# Variants of a nanobody against a bacterial plasmid maintenance killer protein

The starting design is a 117-residue nanobody that sits across several strands and neighbouring loops of a bacterial plasmid maintenance system killer protein. The complexes are computed models, and every binding outcome is predicted from them rather than measured.

Target sequence: MNIYTEDEALIELLEEGCTNDKRYKKLPKDVIKGYIKAYNHLRAATRIEDLFRVGSLHYERLKGNLKDLESVRCTGRWRLIFKSSAIDGSLIITEIELIEISNHYGD

Starting nanobody: QLQLVESGGGLVQAGGSLRLSCTASGSMHAMGWFRQGPGKEREFVAVITTSSGSTYYVDSVKGRFTISRDNAKNTLYLQMNSLKSEDTAVYYCAAGQSVHEDGYDYWGKGTRVTVSS

Modelled complex:
């Protein structure tokens, strides 16, 4: 299973713990730690149900116009948005593309 | 203050094609197209992320519409192929910091697309 993104800011947050990208340069440290923790849970997953088993992730598929996207909780209202790909007709994850960290998706 | 100006709308026969453009005074993480048909609420059409170039579409346009962006010109495009009468709408360019529909802070005035049979 491969996790990827071409978004340099998301990579910098994983590798450096900070980034100069305007979207994320002022993120609270606990959000960044939550993102890294969520990322490590995604790395450990083999199947979609593995994400459901980690209750603190609050995994869900988005609804409506973004129904191809998924989310897990970083901390508080902050979520990591991603898209998973699976083997045809199975729940075995082959790829995860990281999209954004956002507080727009929570209540 | 980001400014967005759409162009390229017009009258086209069903099955035809149009390309919409949106000239922007800057860029944001999410840049996308919405549309509002007669008597309908405004709906999401497509979005591109400027950081990674990832694209997402409403189901009704998948395979027919392509969103793209020229970073050097700060111009967003929507290539619309195989147009149908239900695609008739005012098309709006939008920009924001999230792909979520509440994440779009800036909107253009819109460009009208009419698809005739």
């Amino acid at each position: 299973m491969n996790i990827y993104t071409e978004d340099e800011a998301l990579i910098e947050l994983l590798e450096e713990g900070c980034t100069n990208d305007k979207r994320y340069k002022k993120l609270p440290k606990d959000v960044i730690k939550g993102y890294i923790k969520a990322y490590n849970h995604l790395r450990a997953a083999t199947r979609i149900e593995d994400l459901f088993r980690v209750g603190s992730l609050h995994y869900e598929r988005l609804k409506g116009n973004l129904k191809d996207l998924e989310s897990v909780r970083c901390t508080g209202r902050w979520r990591l948005i991603f898209k998973s790909s699976a083997i045809d007709g199975s729940l075995i994850i082959t790829e995860i593309e990281l999209i954004e960290i956002s507080n727009h998706y929570g209540d | 203050q980001l400014q967005l100006v759409e162009s390229g709308g017009g009258l086209v026969q069903a099955g035809g094609s149009l390309r919409l453009s949106c000239t922007a005074s800057g860029s944001m993480h999410a840049m996308g197209w919405f549309r509002q048909g007669p008597g309908k609420e405004r709906e999401f059409v497509a979005v591109i992320t400027t950081s990674s170039g990832s694209t997402y579409y409403v189901d009704s346009v998948k395979g027919r519409f392509t969103i793209s962006r020229d970073n050097a010109k700060n111009t967003l495009y929507l290539q619309m192929n195989s147009l149908k009468s239900e695609d008739t709408a005012v098309y709006y360019c939008a920009a924001g910091q999230s792909v979520h529909e509440d994440g779009y802070d800036y909107w253009g005035k819109g460009t009208r697309v009419t698809v005739s049979s």

Numbering runs sequentially along each chain, without an antibody scheme. Target E100 takes hydrogen bonds from binder H29, S98 and the V99 backbone, and H29 also bonds to target R23. Binder H100 rests against target H104 and Y105, while binder S51 and S52 lie beside target D7 and E6. Further along, binder Y56 covers target L69 and I99, and binder D59 and K62 form salt bridges with target K67 and D68, respectively. Every change is made in the binder, on the current lead, which at first is this design.

1. Predicted binding after H100->L is about the same. Leucine lies against target H104 and Y105 as histidine does, but the backbone hydrogen bond to Y105 goes. Binder F44 picks up target L66 and binder D102 picks up target H104, which may compensate. The starting design remains the current lead.

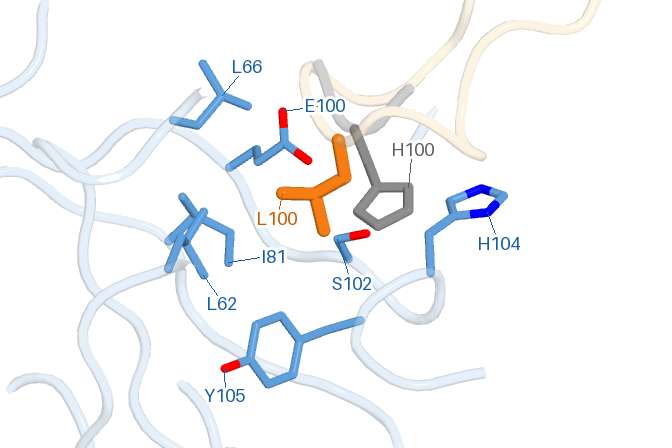
H100->L near target H104 and Y105, with the old side chain gray, the new one orange and target residues blue. Dashes in these pictures mark polar contacts in a single prediction; some don't hold up in repeat predictions, and the text doesn't count them.

2. M28->F + H100->R is predicted to make a looser binder than the current lead. Binder M28 has no consistent contact with the target, whereas H100 holds the target's H104 and Y105 loop. The variant cannot be placed reliably, so contacts do not tell us which change is responsible. Neither is kept.

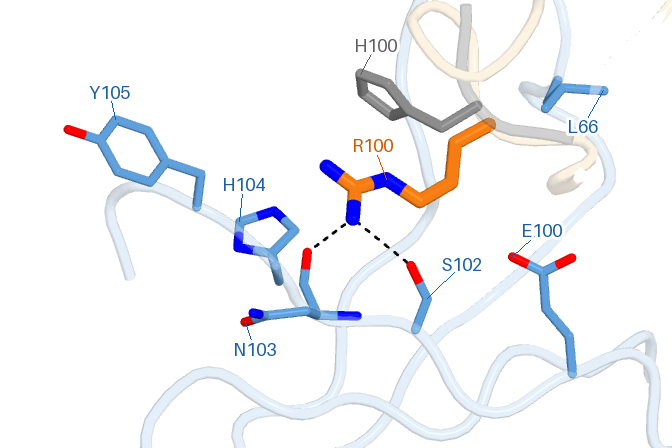
H100->R with target S102, N103, H104 and Y105.

3. When S51->E is introduced, the modelled complex is tighter. Serine only leans on target D7. Glutamate keeps that contact and adds a salt bridge to target R23, which apparently outweighs the cost of bringing its negative charge close to D7. This design becomes the current lead.

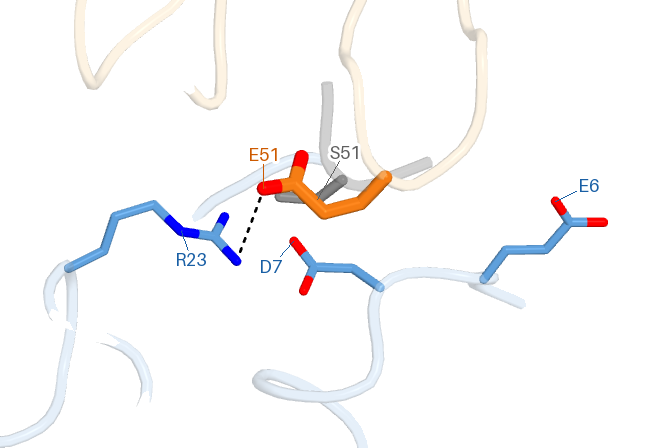
S51->E with target E6, D7 and R23.

4. I'd sum up the prediction for Y56->T as far better. The tyrosine rests on target L69, while the smaller, branched threonine meets target L66, and the backbone of neighbouring binder T55 gains a hydrogen bond to target K83. My reading is that removing the ring lets this stretch settle closer to the target. The current lead now carries E51 and T56.

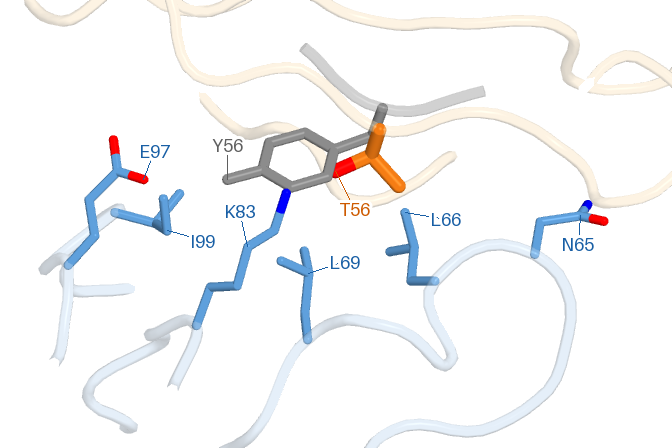
Y56->T with target L66, L69, K83 and I99.

5. For the S52->K design, computed binding strength falls sharply. The serine hydrogen-bonds to the backbone of target E6. Lysine gives that up to lie along target Y4 and E97, and binder H100 loses its backbone bond to target Y105. Even among acidic neighbours, a short hydrogen-bonding group seems to matter more than positive charge, and serine stays.

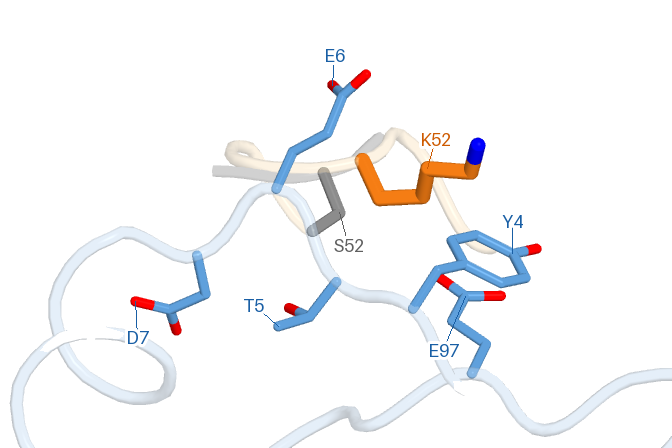
S52->K with target Y4, E6 and E97.

6. When E51->S is applied, the hold on the target is expected to weaken. Going back to serine preserves the contact with target D7 and relieves the like-charge pairing, but sacrifices the salt bridge to target R23. That bridge appears worth its cost with T56 present too, so the current lead keeps glutamate.

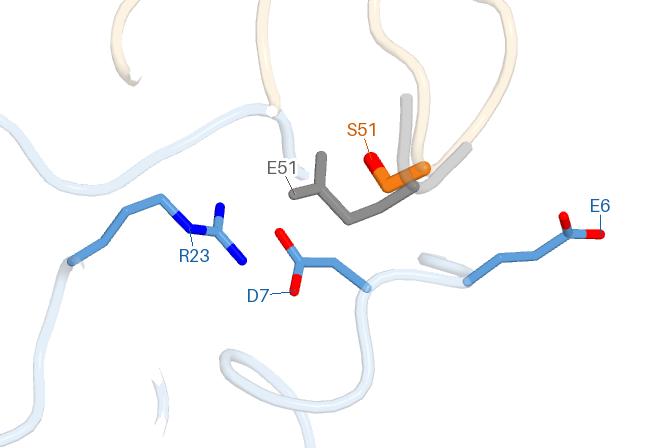
E51->S with target E6, D7 and R23.

7. Modelled binding after H100->Q is essentially unchanged. Histidine's packing and hydrogen bonds with target H104 and Y105 give way to a contact with target L62 and a hydrogen bond to target S102. Packing shifts elsewhere too, with binder F44 reaching target L66 and binder Q97 leaving target R23. It looks like an even trade, and histidine is retained.

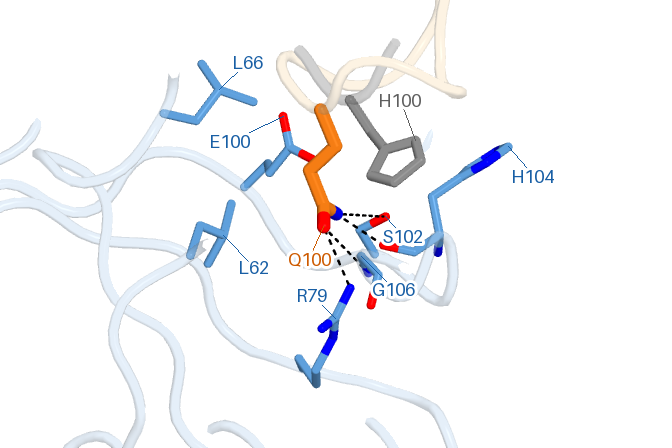
H100->Q with target L62, S102 and H104.

8. S98->N + V99->K is predicted to give a much looser binder. In the current lead, the S98 side chain and V99 backbone both bond to target E100, and the valine touches target I99. The variant has no dependable placement. Lengthening the serine or putting a charge against a hydrophobic surface could each disrupt this segment, but the effects cannot be separated. Both changes are dropped.

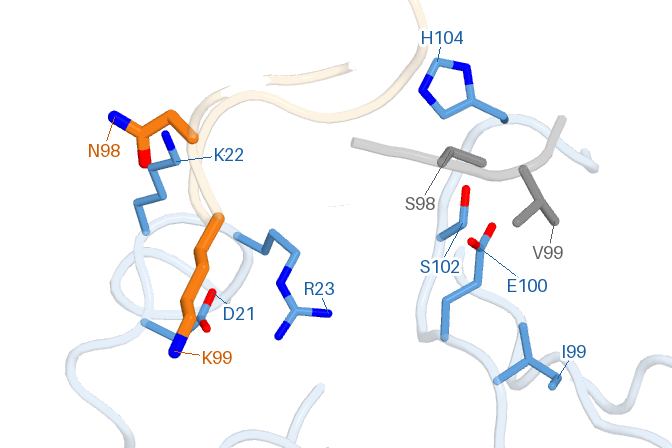
S98->N + V99->K laid onto the earlier design's pose, with target R23, I99, E100 and H104.

9. With S52->H in place, the computed complex is weaker. Histidine contacts target Y4 and E97, as lysine does, and also hydrogen-bonds to Y4. That may soften the loss, but it does not seem to replace serine's bond to the target E6 backbone. The current lead stands.

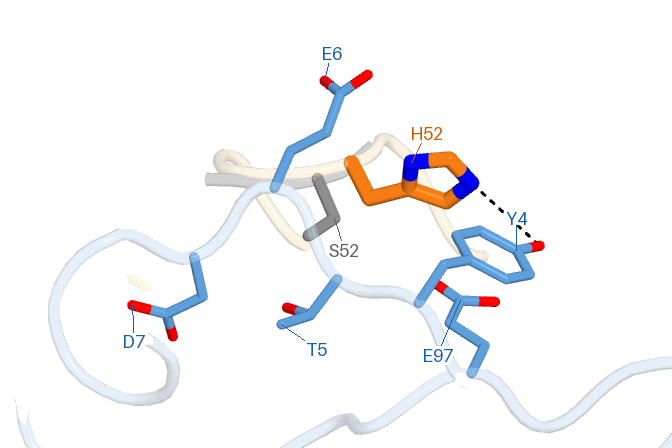
S52->H with target Y4, E6 and E97.

10. In a word, the prediction for E51->T + S54->L is worse. Threonine still touches target D7 but has no salt bridge to target R23. Leucine exchanges serine's hydrogen bond to target E97 for hydrophobic contact with target L69 and I99, and binder T55 loses its backbone bond to target K83. Given E51->S, the missing bridge could be explanation enough, so leucine's own effect is unresolved. Neither change goes forward.

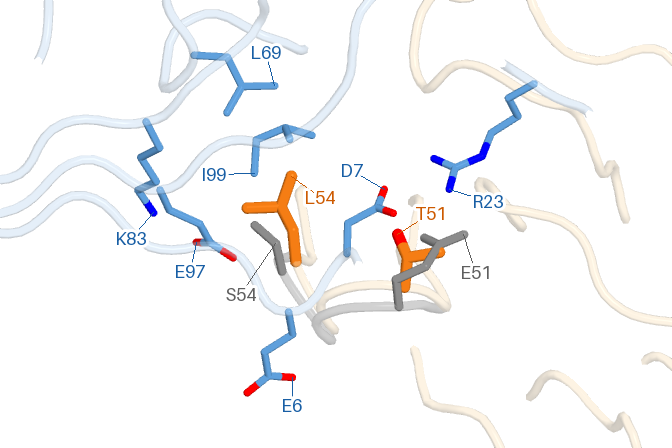
E51->T + S54->L with target D7, R23, L69, E97 and I99.

11. For the Q97->D + V99->I design, predicted binding strength grows. Aspartate keeps glutamine's contact with target R23 and adds a salt bridge to target K22. Isoleucine preserves the backbone bond to target E100, while its side chain meets target L66 in place of target I99. Binder T55 loses its bond to target K83. Charge pairing and hydrophobic fit may both help, though neither is isolated here. Both changes join E51 and T56 in the current lead.

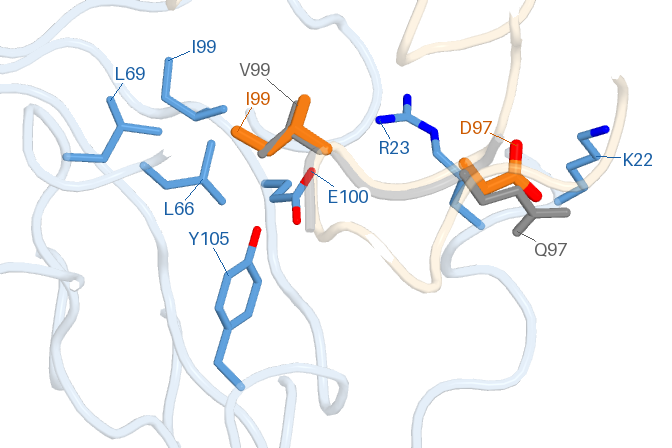
Q97->D + V99->I with target K22, R23, L66, I99 and E100.

12. When I99->Y is applied, binding is expected to weaken greatly. The binder's isoleucine fits against target L66 while its backbone bonds to target E100. No trustworthy arrangement emerges for tyrosine, so I can only suspect that the ring is too bulky to allow that backbone approach. Isoleucine stays.

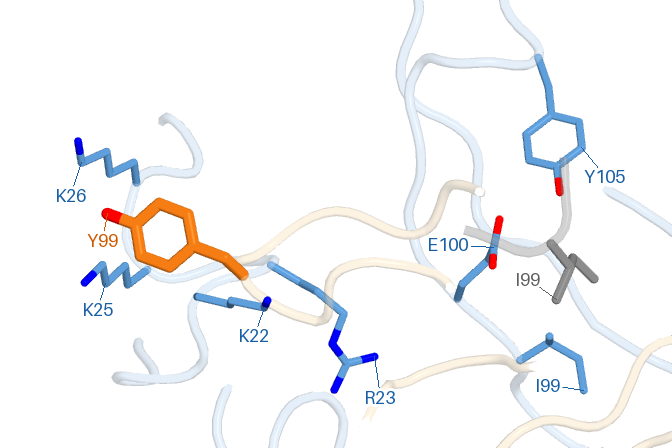
I99->Y laid onto the earlier design's pose, with target K22, R23, E100 and Y105.

13. Computed binding after H29->Y is far weaker. Histidine links target R23 and E100 through hydrogen bonds, a job suited to a compact ring that can both donate and accept. Tyrosine probably cannot match that geometry, although the variant's position is too uncertain to show it. Histidine is kept.

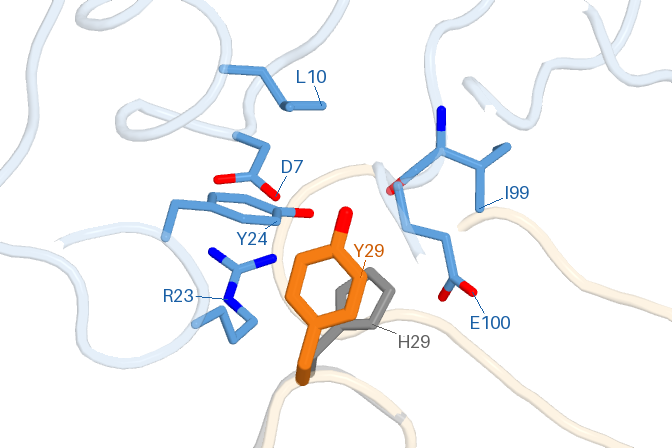
H29->Y laid onto the earlier design's pose, with target D7, R23 and E100.

14. T49->A is predicted to make a far looser binder than the current lead. Both threonine and alanine only graze target I99, so the contacts do not explain the result. Threonine may support the binder loop carrying E51 and S52, but that is conjecture. The change is dropped.

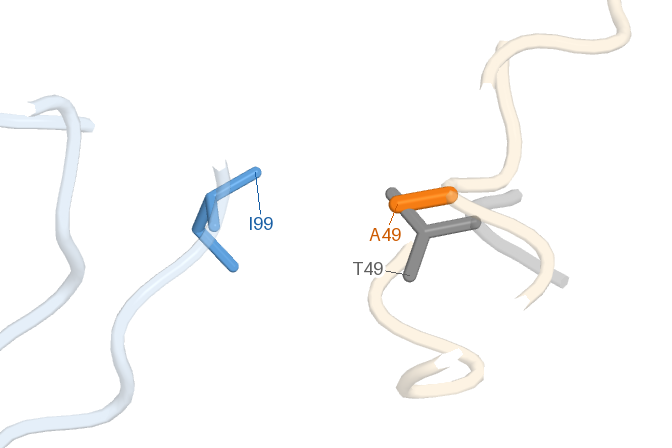
T49->A with target I99.

15. When S98->Y + H100->N is introduced, the modelled complex is much weaker. Binder S98 normally bonds to target E100 and touches target H104, while binder H100 engages target H104 and Y105. The variant's contacts cannot be read reliably. Since position 100 tolerates leucine and glutamine, I suspect the bulky tyrosine, though it is not tested alone. The current lead is unchanged.

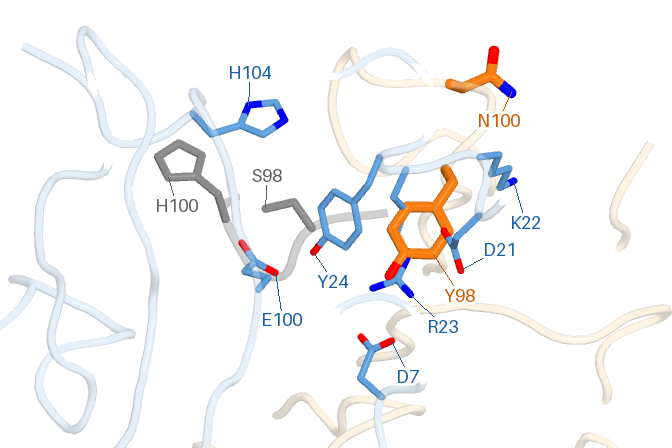
S98->Y + H100->N laid onto the earlier design's pose, with target R23, E100 and H104.

16. My short summary of the prediction for H29->W + S52->W is far worse. Large indole rings replace the histidine that bonds to target R23 and E100 and the serine that bonds to the target E6 backbone. The model settles on no convincing complex. Both positions also fare poorly with larger residues individually, so either change could be responsible, and neither is kept.

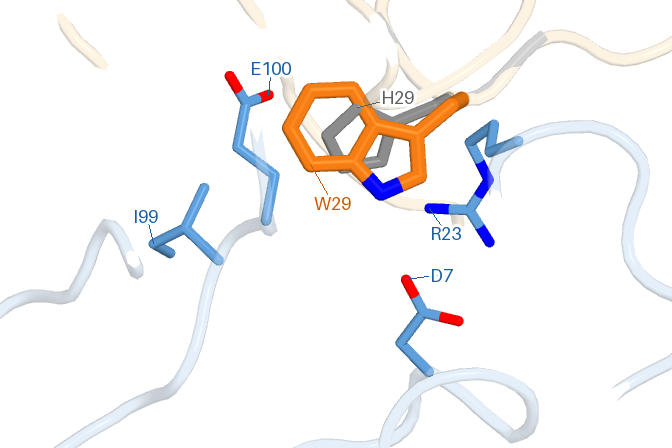
H29->W laid onto the earlier design's pose, with target D7, R23, I99 and E100.

17. For the S52->R + I99->L design, computed binding strength drops steeply. Arginine lies against target Y4 and E97 and forms salt bridges with target E6 and E97, but loses serine's bond to the E6 backbone. Leucine retains isoleucine's contacts with target L66 and E100. Elsewhere, binder S54 gains a bond to target E97, while binder K62 loses its bridge to target D68 and sits near the like charge of target K67. The other results at position 52 point toward arginine without clearing leucine. Both are dropped.

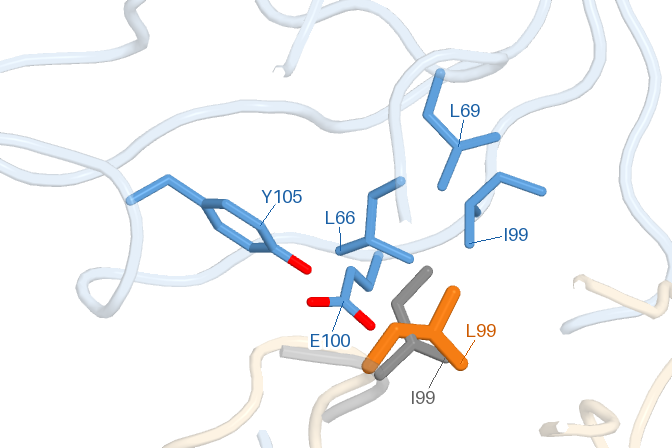
I99->L with target L66, L69, I99 and E100.

18. When E51->D is applied, the grip on the target is expected to weaken greatly. Aspartate keeps both the salt bridge to target R23 and the contact with target D7, but its charge now lies near target D21 as well as D7. The shorter side chain probably incurs more repulsion for the same bridge. Glutamate stays.

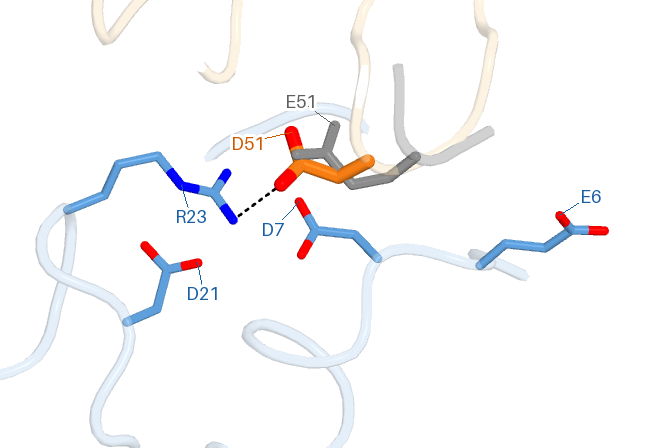
E51->D with target D7, D21 and R23.

The best design overall is design 11, carrying S51->E + Y56->T + Q97->D + V99->I. It is predicted to bind far better than the start, and its interface is modelled with confidence.

Final nanobody: QLQLVESGGGLVQAGGSLRLSCTASGSMHAMGWFRQGPGKEREFVAVITTESGSTTYVDSVKGRFTISRDNAKNTLYLQMNSLKSEDTAVYYCAAGDSIHEDGYDYWGKGTRVTVSS

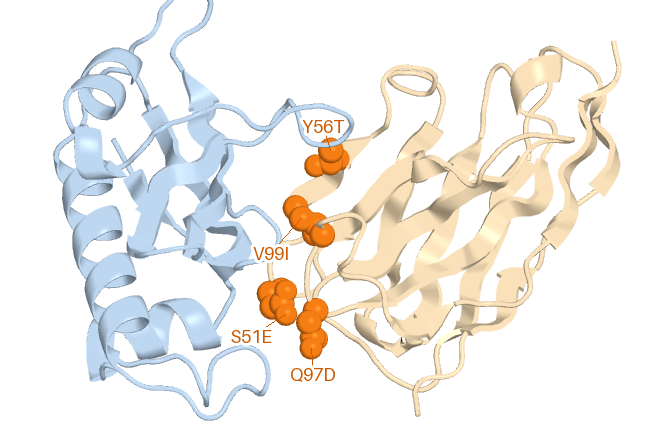
The final complex, with the target pale blue, the binder pale orange and side chains that differ from the start as orange spheres.

Around target E100 and R23, the predictions favor a compact hydrogen-bonding core of binder H29, S98 and the backbone at position 99. A modest aliphatic side chain suits 99, with isoleucine reaching target L66. Acidic residues suit the target's basic loop: glutamate at binder 51 for R23 and aspartate at binder 97 for K22, the latter supported only together with the isoleucine. Binder 52 does best as serine against the target E6 backbone, and 56 as threonine against target L66. Binder D59 and K62 keep their salt bridges but are never varied, while position 100 accepts histidine, leucine or glutamine.

The predictions argue against larger aromatic rings at binder 29 and 99, long or bulky side chains at 52, shortening or neutralizing E51, and trimming T49 to alanine. Replacing S98 also looks risky, though it is only changed in pairs. On this surface, a salt bridge seems to help when it preserves the close hydrogen bonds and limits exposure to like charges.